A lone tryptophan sits at this site on bacterial 5-aminolevulinate synthase, alongside a patch of aliphatic side chains and a number of charged ones. The binder is a 68-residue miniprotein that meets the site mainly through its third helix. All structures and binding outcomes here are computed predictions, and none comes from an assay.

Target sequence: MDSHGFGMASVRFICGTQDSHKQLEQKLADFLGMEDAILYSSCFDANGGLFETLLGPEDAIISDALNHASIIDGVRLCKAKRYRYANNDMSELAEQLKQAKADGARHIMIATDGVFSMDGVIANLKGVCDLADQYDALVMVDDSHAVGFVGANGRGTHEYCEVMDRVDIITGTLGKALGGASGGYTAGKKEVVEWLRQRSRPYLFSNSLAPAIVAASIKVLELLEDGTPCAIVCGPMPACSAKK

Starting binder: QRAPVFPGDEALEARAEEWLEYYRRARAEGRELDFADLQRFFREGSDPGREPPSETDFIFLLKRARRQ

Computed backbone of the complex, before any changes:
Amino acid sequence: MDSHGFGMASVRFICGTQDSHKQLEQKLADFLGMEDAILYSSCFDANGGLFETLLGPEDAIISDALNHASIIDGVRLCKAKRYRYANNDMSELAEQLKQAKADGARHIMIATDGVFSMDGVIANLKGVCDLADQYDALVMVDDSHAVGFVGANGRGTHEYCEVMDRVDIITGTLGKALGGASGGYTAGKKEVVEWLRQRSRPYLFSNSLAPAIVAASIKVLELLEDGTPCAIVCGPMPACSAKK
Amino acid sequence: QRAPVFPGDEALEARAEEWLEYYRRARAEGRELDFADLQRFFREGSDPGREPPSETDFIFLLKRARRQ
Repeated sequence: MDSHGFGMASVRFICGTQDSHKQLEQKLADFLGMEDAILYSSCFDANGGLFETLLGPEDAIISDALNHASIIDGVRLCKAKRYRYANNDMSELAEQLKQAKADGARHIMIATDGVFSMDGVIANLKGVCDLADQYDALVMVDDSHAVGFVGANGRGTHEYCEVMDRVDIITGTLGKALGGASGGYTAGKKEVVEWLRQRSRPYLFSNSLAPAIVAASIKVLELLEDGTPCAIVCGPMPACSAKK
Repeated sequence: QRAPVFPGDEALEARAEEWLEYYRRARAEGRELDFADLQRFFREGSDPGREPPSETDFIFLLKRARRQ
């Protein structure tokens, strides 16, 4: 019995589905205007495996106060110092960036939803990116409620805000507009995704997405990339613009 | 007037500025530098016994370099 071969054979679950998973990862990255993407079982896992992998106790995470629970939970797993700013308040974000630096933060990440599901508010990502540039902070967006619907080509909130190349990390779900029943992803700069593949615990210890979910998501992305209007592929955006 | 990558360590911050300039030149020449290149660059120009930059440091240095 070859125990080393058997240990390597357990990786065969990954090899048996890797071609279509790699295809989906590449199509997601291309669609989002990112360099790479990594698949998770859910967006909850994508957020849970992000902050603690990238940041440590000398670092800071500054969160929009109305962020989705999965961002809040993911941030709580991280040892970085936590800061918050009032929903979409750029003056308060600037104050928290100053405070984090005054407190000795080495590296800073700003985390926000792209579209806040409770209110339908779209994050001011241009303002976030402008402030991030002043402090060399990473910009992370959970775009689960926007991808496929928002932006001229449905690419998401960073497209809508005209900051396609200024957002560093996007997380999201395959379980809404992108055709899957479940699944999540992190897309971003190549060096970020590469480190996630090596160290992100929910990625390393999760099951592969079902082939049908992967196939459905690939098909949706192909239709969107071929110029099919977002409303035809994904249906009308569910958010109500007349919200009081 | 950039925020330091290595607050409180003038020598590491100076080396980081040298690396950023080297990286920008390499990128203009079509060369890509990776994490191993960063670590080699710091080892060659830093006092022995200094902790080398981490992968997180690499990510943030690249963010700074892209902003220009």

Each mutant is built on the template, meaning the best design so far. Mutations always refer to the binder.

## Mutant 1

Variant D57N/R67N is predicted to preserve affinity. On helix 3, N57 keeps a hydrogen bond to target H107 and trades the salt bridge with target R106 for a hydrogen bond. N67 makes the same trade at target D136. Neutral polar groups appear adequate here, but the template stays unchanged.

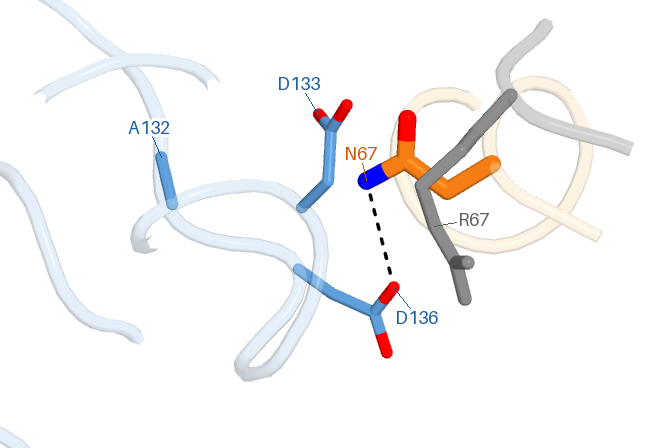
R67N near target D133 and D136, with the old side chain gray, the new one orange and target residues blue. These views use one predicted model apiece and draw its polar contacts as dashes; the text goes by what most predictions agree on, which may be fewer bonds.

## Mutant 2

P4T with F58V yields a looser predicted binder and is not kept. Loop residue 4 loses only a glancing contact with target K101. On helix 3, valine fails to reach target E191 as phenylalanine did, and binder I59 leaves target L138. Reduced packing may explain the decline.

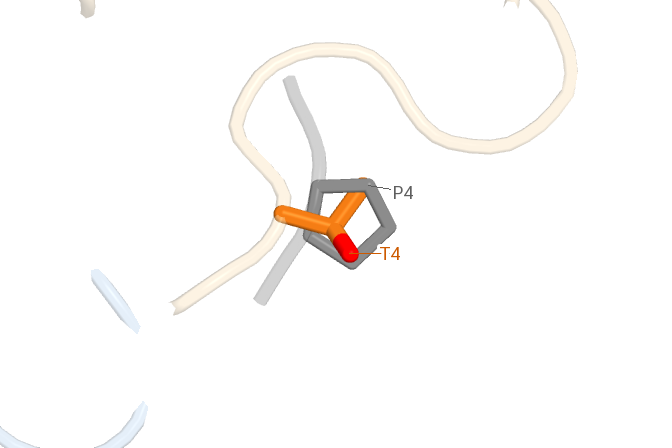
P4T, with no target residue close enough to draw.

## Mutant 3

For predicted binding, V5L with R50L is beneficial. Binder V5 only grazes target R106 and H107, whereas the longer leucine rests against target D136. Position 50, also in a loop, has no stable target contact before or after. L5 offers the more visible explanation, although neither mutation is isolated. This mutant becomes the template.

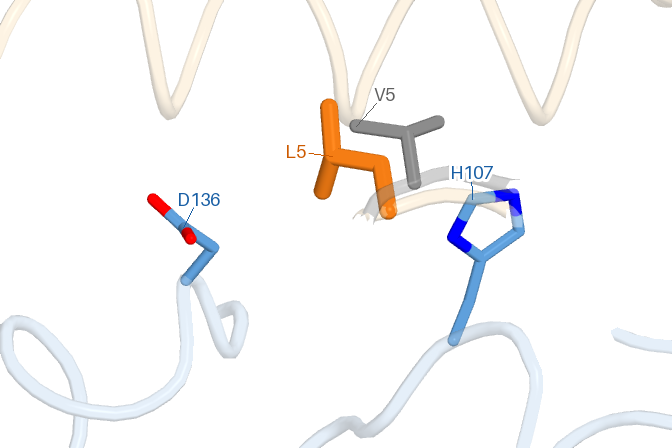
V5L beside target H107 and D136.

## Mutant 4

The binder with R2L, F60M, K63N and R67Y is expected to fall far below the template, which stands. The mutations remove salt bridges from binder R2, K63 and R67 to target D136, D168 and D133, respectively. They also remove the ring lodged among target L55, H107, I108 and L138. The mutant cannot be placed reliably, so its contacts are unknown.

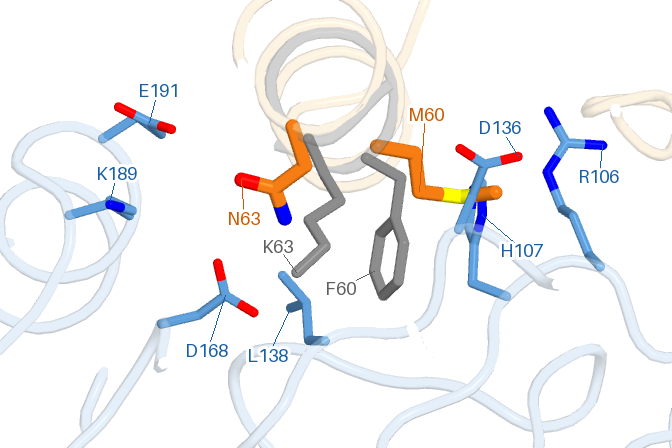
K63N and F60M, laid onto the earlier pose, near target H107, L138 and D168.

## Mutant 5

Variant Y22F/E55R is modelled as affinity-preserving, and the template is retained. Position 22, on helix 1, makes no lasting target contact. On helix 3, arginine lies against target W195 as glutamate did, suggesting that this contact depends more on the side chain's carbon stem than on its charge.

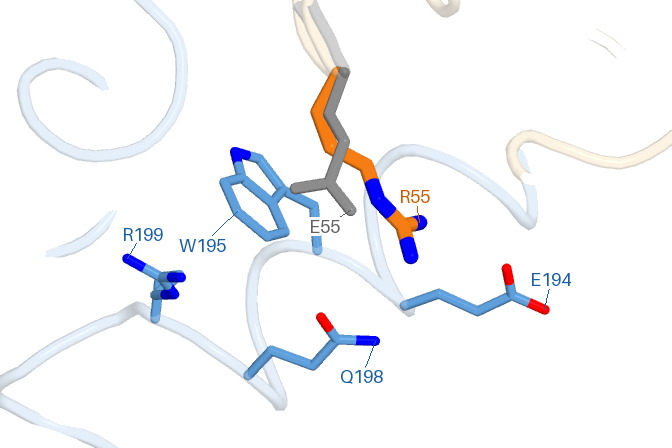
E55R near target E194, W195 and Q198.

## Mutant 6

R2M with R67K gives a binder computed to be about equivalent to the template, and is not adopted. Methionine gives up the loop's salt bridge to target D136 and hydrogen bond to the target D133 backbone. Binder K67 picks up both interactions, which may compensate.

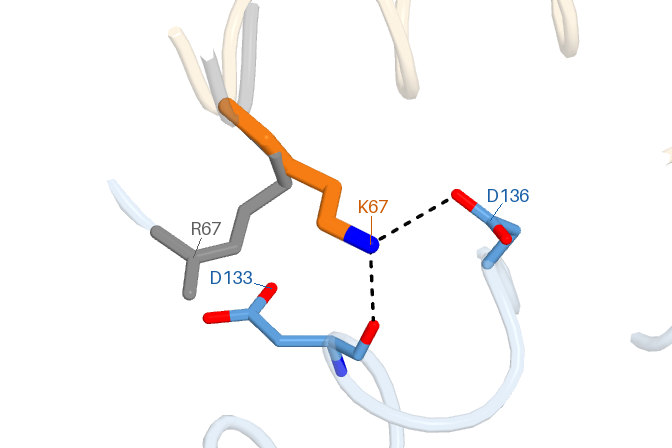
R67K beside target D133 and D136.

## Mutant 7

K63L with R67H is very harmful to predicted binding. In the template, K63 pairs with target D168 and hydrogen-bonds to the target A137 backbone, while R67 pairs with target D133. Leucine can make none of these bonds and histidine is mostly uncharged, which plausibly explains why no dependable binding mode emerges. Both mutations are discarded.

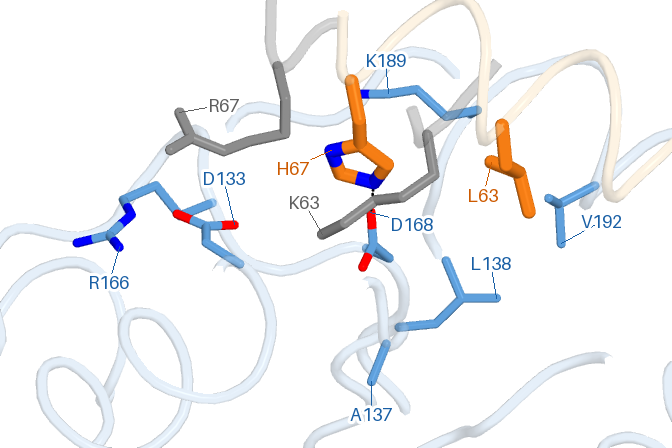
K63L and R67H near target D133, A137 and D168.

## Mutant 8

The binder with A3P, E13Q, F35V and F58Y is predicted to outbind the template. V35, on helix 2, gains a contact with target E191 as position 58 loses its own. Positions 3 and 13 remain off the interface. Binder F60 and K63 now both lean on target A137, releasing target L55 and L138, respectively. No single mutation can be credited, and all four enter the template.

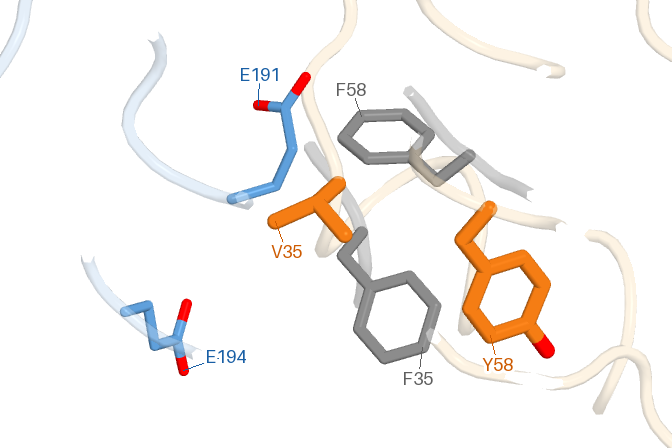
F35V and F58Y near target E191 and E194, with the old binder laid onto the new pose.

## Mutant 9

Variant K63G/R67V is predicted to lower affinity sharply and is rejected. The side chains that paired with target D168 and D133 are gone, glycine may weaken helix 3, and the binder has no convincing placement. Because position 67 earlier tolerates asparagine and lysine, losing K63 is the likelier cause, though valine may contribute.

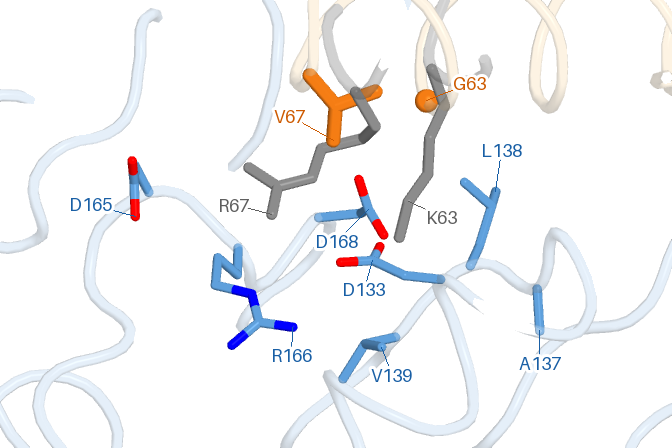
K63G and R67V near target D133, R166 and D168.

## Mutant 10

R2Q with L12D produces a far looser binder in the prediction, so the template holds. Q2 loses arginine's bonds to target D133 and D136, and binder L5 also leaves D136. On helix 1, D12 loses a faint contact with target R106. R2 is replaceable in mutant 6, so either K67 compensates there or the new aspartate is costly here, perhaps by disturbing the binder's fold.

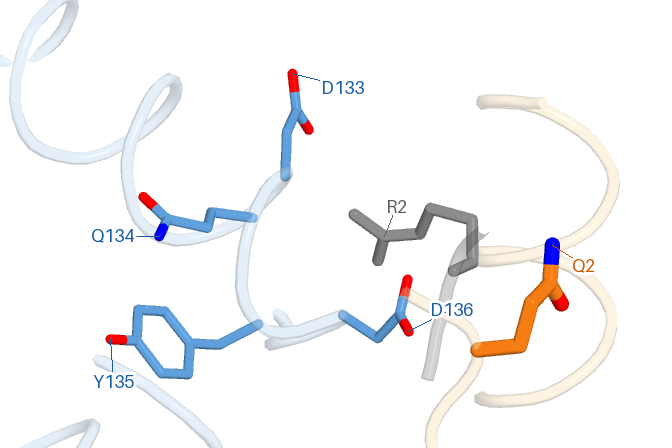
R2Q beside target D133 to D136.

## Mutant 11

Together, L5K, F6T, E55Q and L62R are highly detrimental to modelled binding and are dropped. R62 gains salt bridges with target E35 and E191, and Q55 bonds to the E191 backbone. However, binder positions 2, 5 and 6 let go of target D133, D136, R106 and H107. The added polar contacts apparently cannot offset a disengaged N-terminal loop.

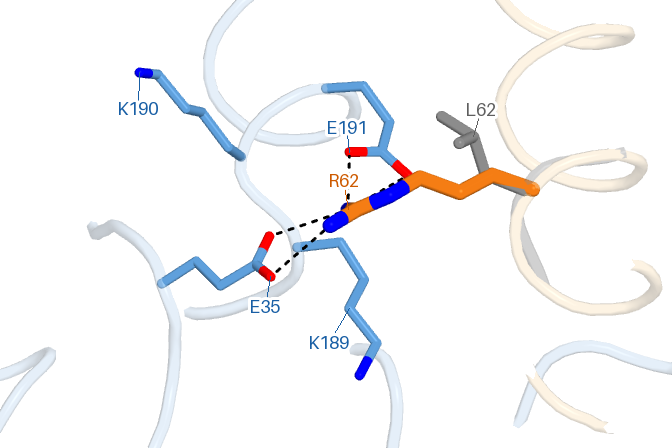
L62R near target E35, K189 and E191.

## Mutant 12

The binder with L5V, Q13E, V35F and F42W is expected to underperform the template and does not replace it. Three mutations restore starting residues: V5 loses target D136, F35 loses target E191, and E13 stays clear of the target, as does the new W42. Binder D57 also loses its salt bridge to target R106. This fits a role for L5 and V35 without isolating either.

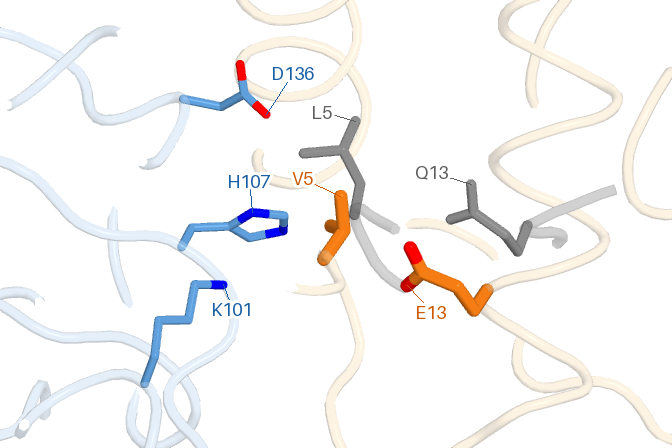
L5V and Q13E with target K101, H107 and D136.

## Mutant 13

Variant E55K/L62F/R64Y/R67S is computed to be strongly affinity-lowering and is set aside. K55 and F62 maintain contact with target W195 and E191. Y64 and S67 touch target D136 and D133 but cannot form the arginines' salt bridges, and binder T56 loses its hydrogen bond to target L54. Removing both positive charges from beside this acidic stretch is a plausible cause.

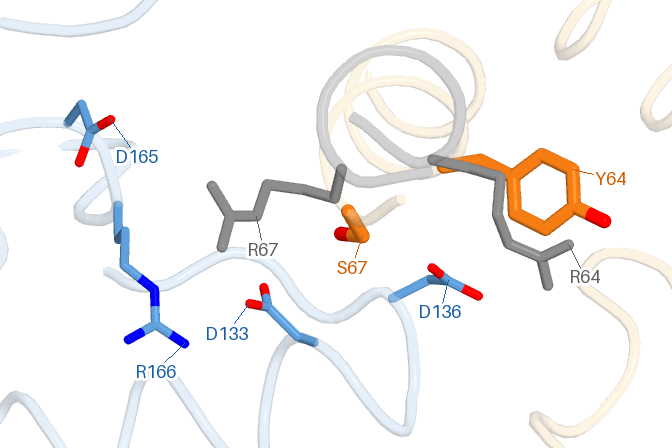
R67S and R64Y near target D133, D136 and R166.

## Mutant 14

Applying L5N, T56I, R66E and R67N yields a much looser predicted binder in a shifted pose. Isoleucine lacks the hydroxyl with which T56 can bond to the target L54 backbone. E66 loses the salt bridge to target E191, which may now repel it, and N5 leaves target D136. R67N, tolerated in mutant 1, is the least likely culprit. The template is unchanged.

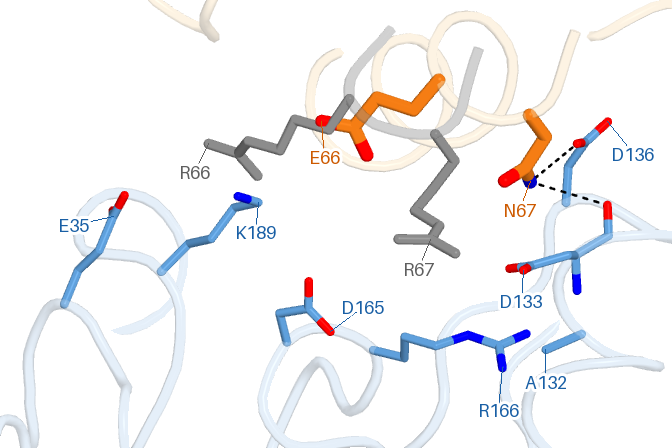
R67N and R66E near target D133, D136 and K189.

## Mutant 15

For predicted binding, R2N, E55F, T56Y and F60N are jointly very damaging, and none is kept. F55 and Y56 add nonpolar contacts, but N2 loses the salt bridge to target D136. N60 bonds to the backbone of that aspartate, abandoning target H107, I108, A137 and L138, and the binder shifts. A small amide is probably a poor substitute for phenylalanine on this largely hydrophobic patch.

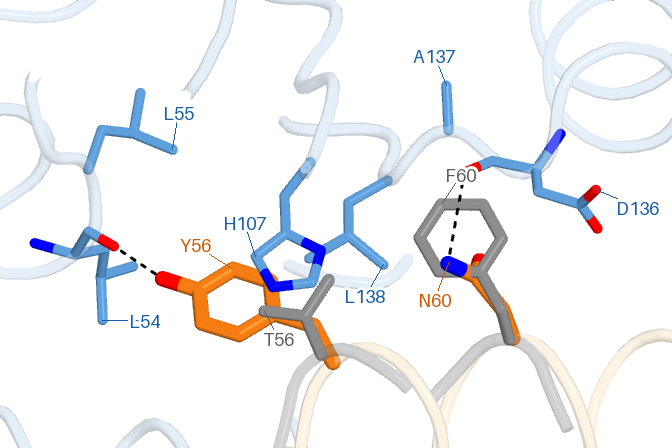
F60N and T56Y near target L54, H107, D136 and L138, with the old binder laid onto the new pose.

## Mutant 16

The binder with R2Y, L12Q, E55R and I59D is predicted to trail the template by a wide margin and is not carried forward. No reliable complex is obtained. In the template, I59 nestles against target L138, E191 and V192, where aspartate would bury a charge beside a like one. Losing R2's bonds may add to the cost, whereas E55R is tolerated in mutant 5.

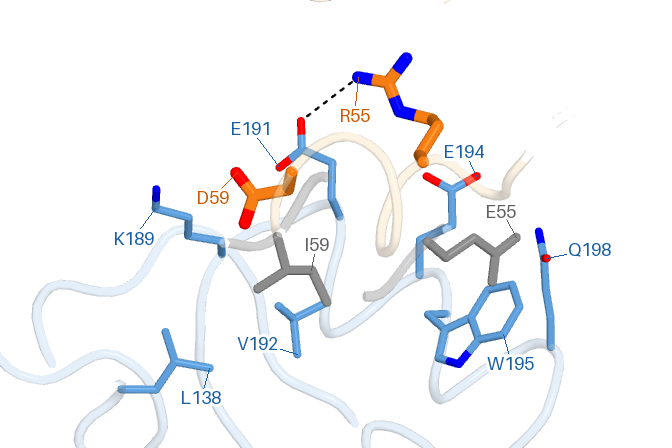
I59D and E55R near target L138, E191, V192 and W195.

## Final design

The best design is mutant 8, which carries A3P, V5L, E13Q, F35V, R50L and F58Y. Its predicted binding is far better than that of the starting binder, and its interface is modelled with confidence.

Final sequence: QRPPLFPGDEALQARAEEWLEYYRRARAEGRELDVADLQRFFREGSDPGLEPPSETDYIFLLKRARRQ

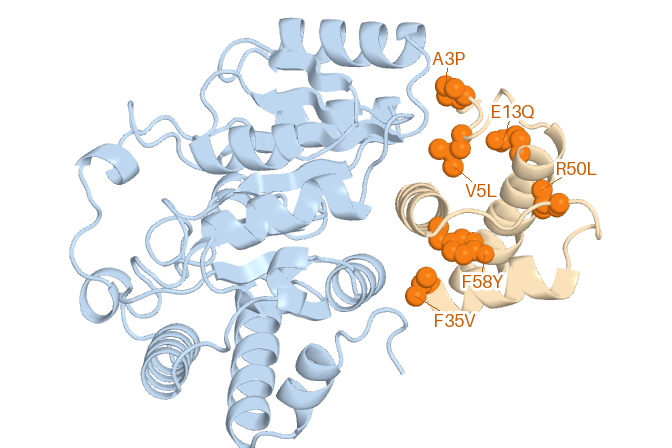
The final complex, with the target pale blue, the binder pale orange and side chains that differ from the start as orange spheres.

## What the predictions favor

Since every mutant combines mutations, preferences at single positions are inferences. The predictions favor a hydrophobic center on helix 3, with binder I59 against target L138 and V192, and aromatic F60 against target H107, I108, A137 and L138. Beside it, binder T56 and D57 supply hydrogen bonds to target L54 and H107, while position 55 accepts a long side chain of either charge against target W195.

The target's acidic residues favor basic partners: binder K63 for D168, R64 for D136 and R66 for E191. Binder position 67 is more forgiving, accepting lysine or asparagine in some backgrounds. Outside helix 3, the favored design has R2 and nonpolar L5 at target D136, F6 at target R106 and H107, and compact V35 at target E191.

The predictions disfavor polar residues at binder positions 59 and 60, loss of the lysine at 63, removal of several positive charges from the end of helix 3, and polar replacements that detach the N-terminal loop, even when new contacts form elsewhere.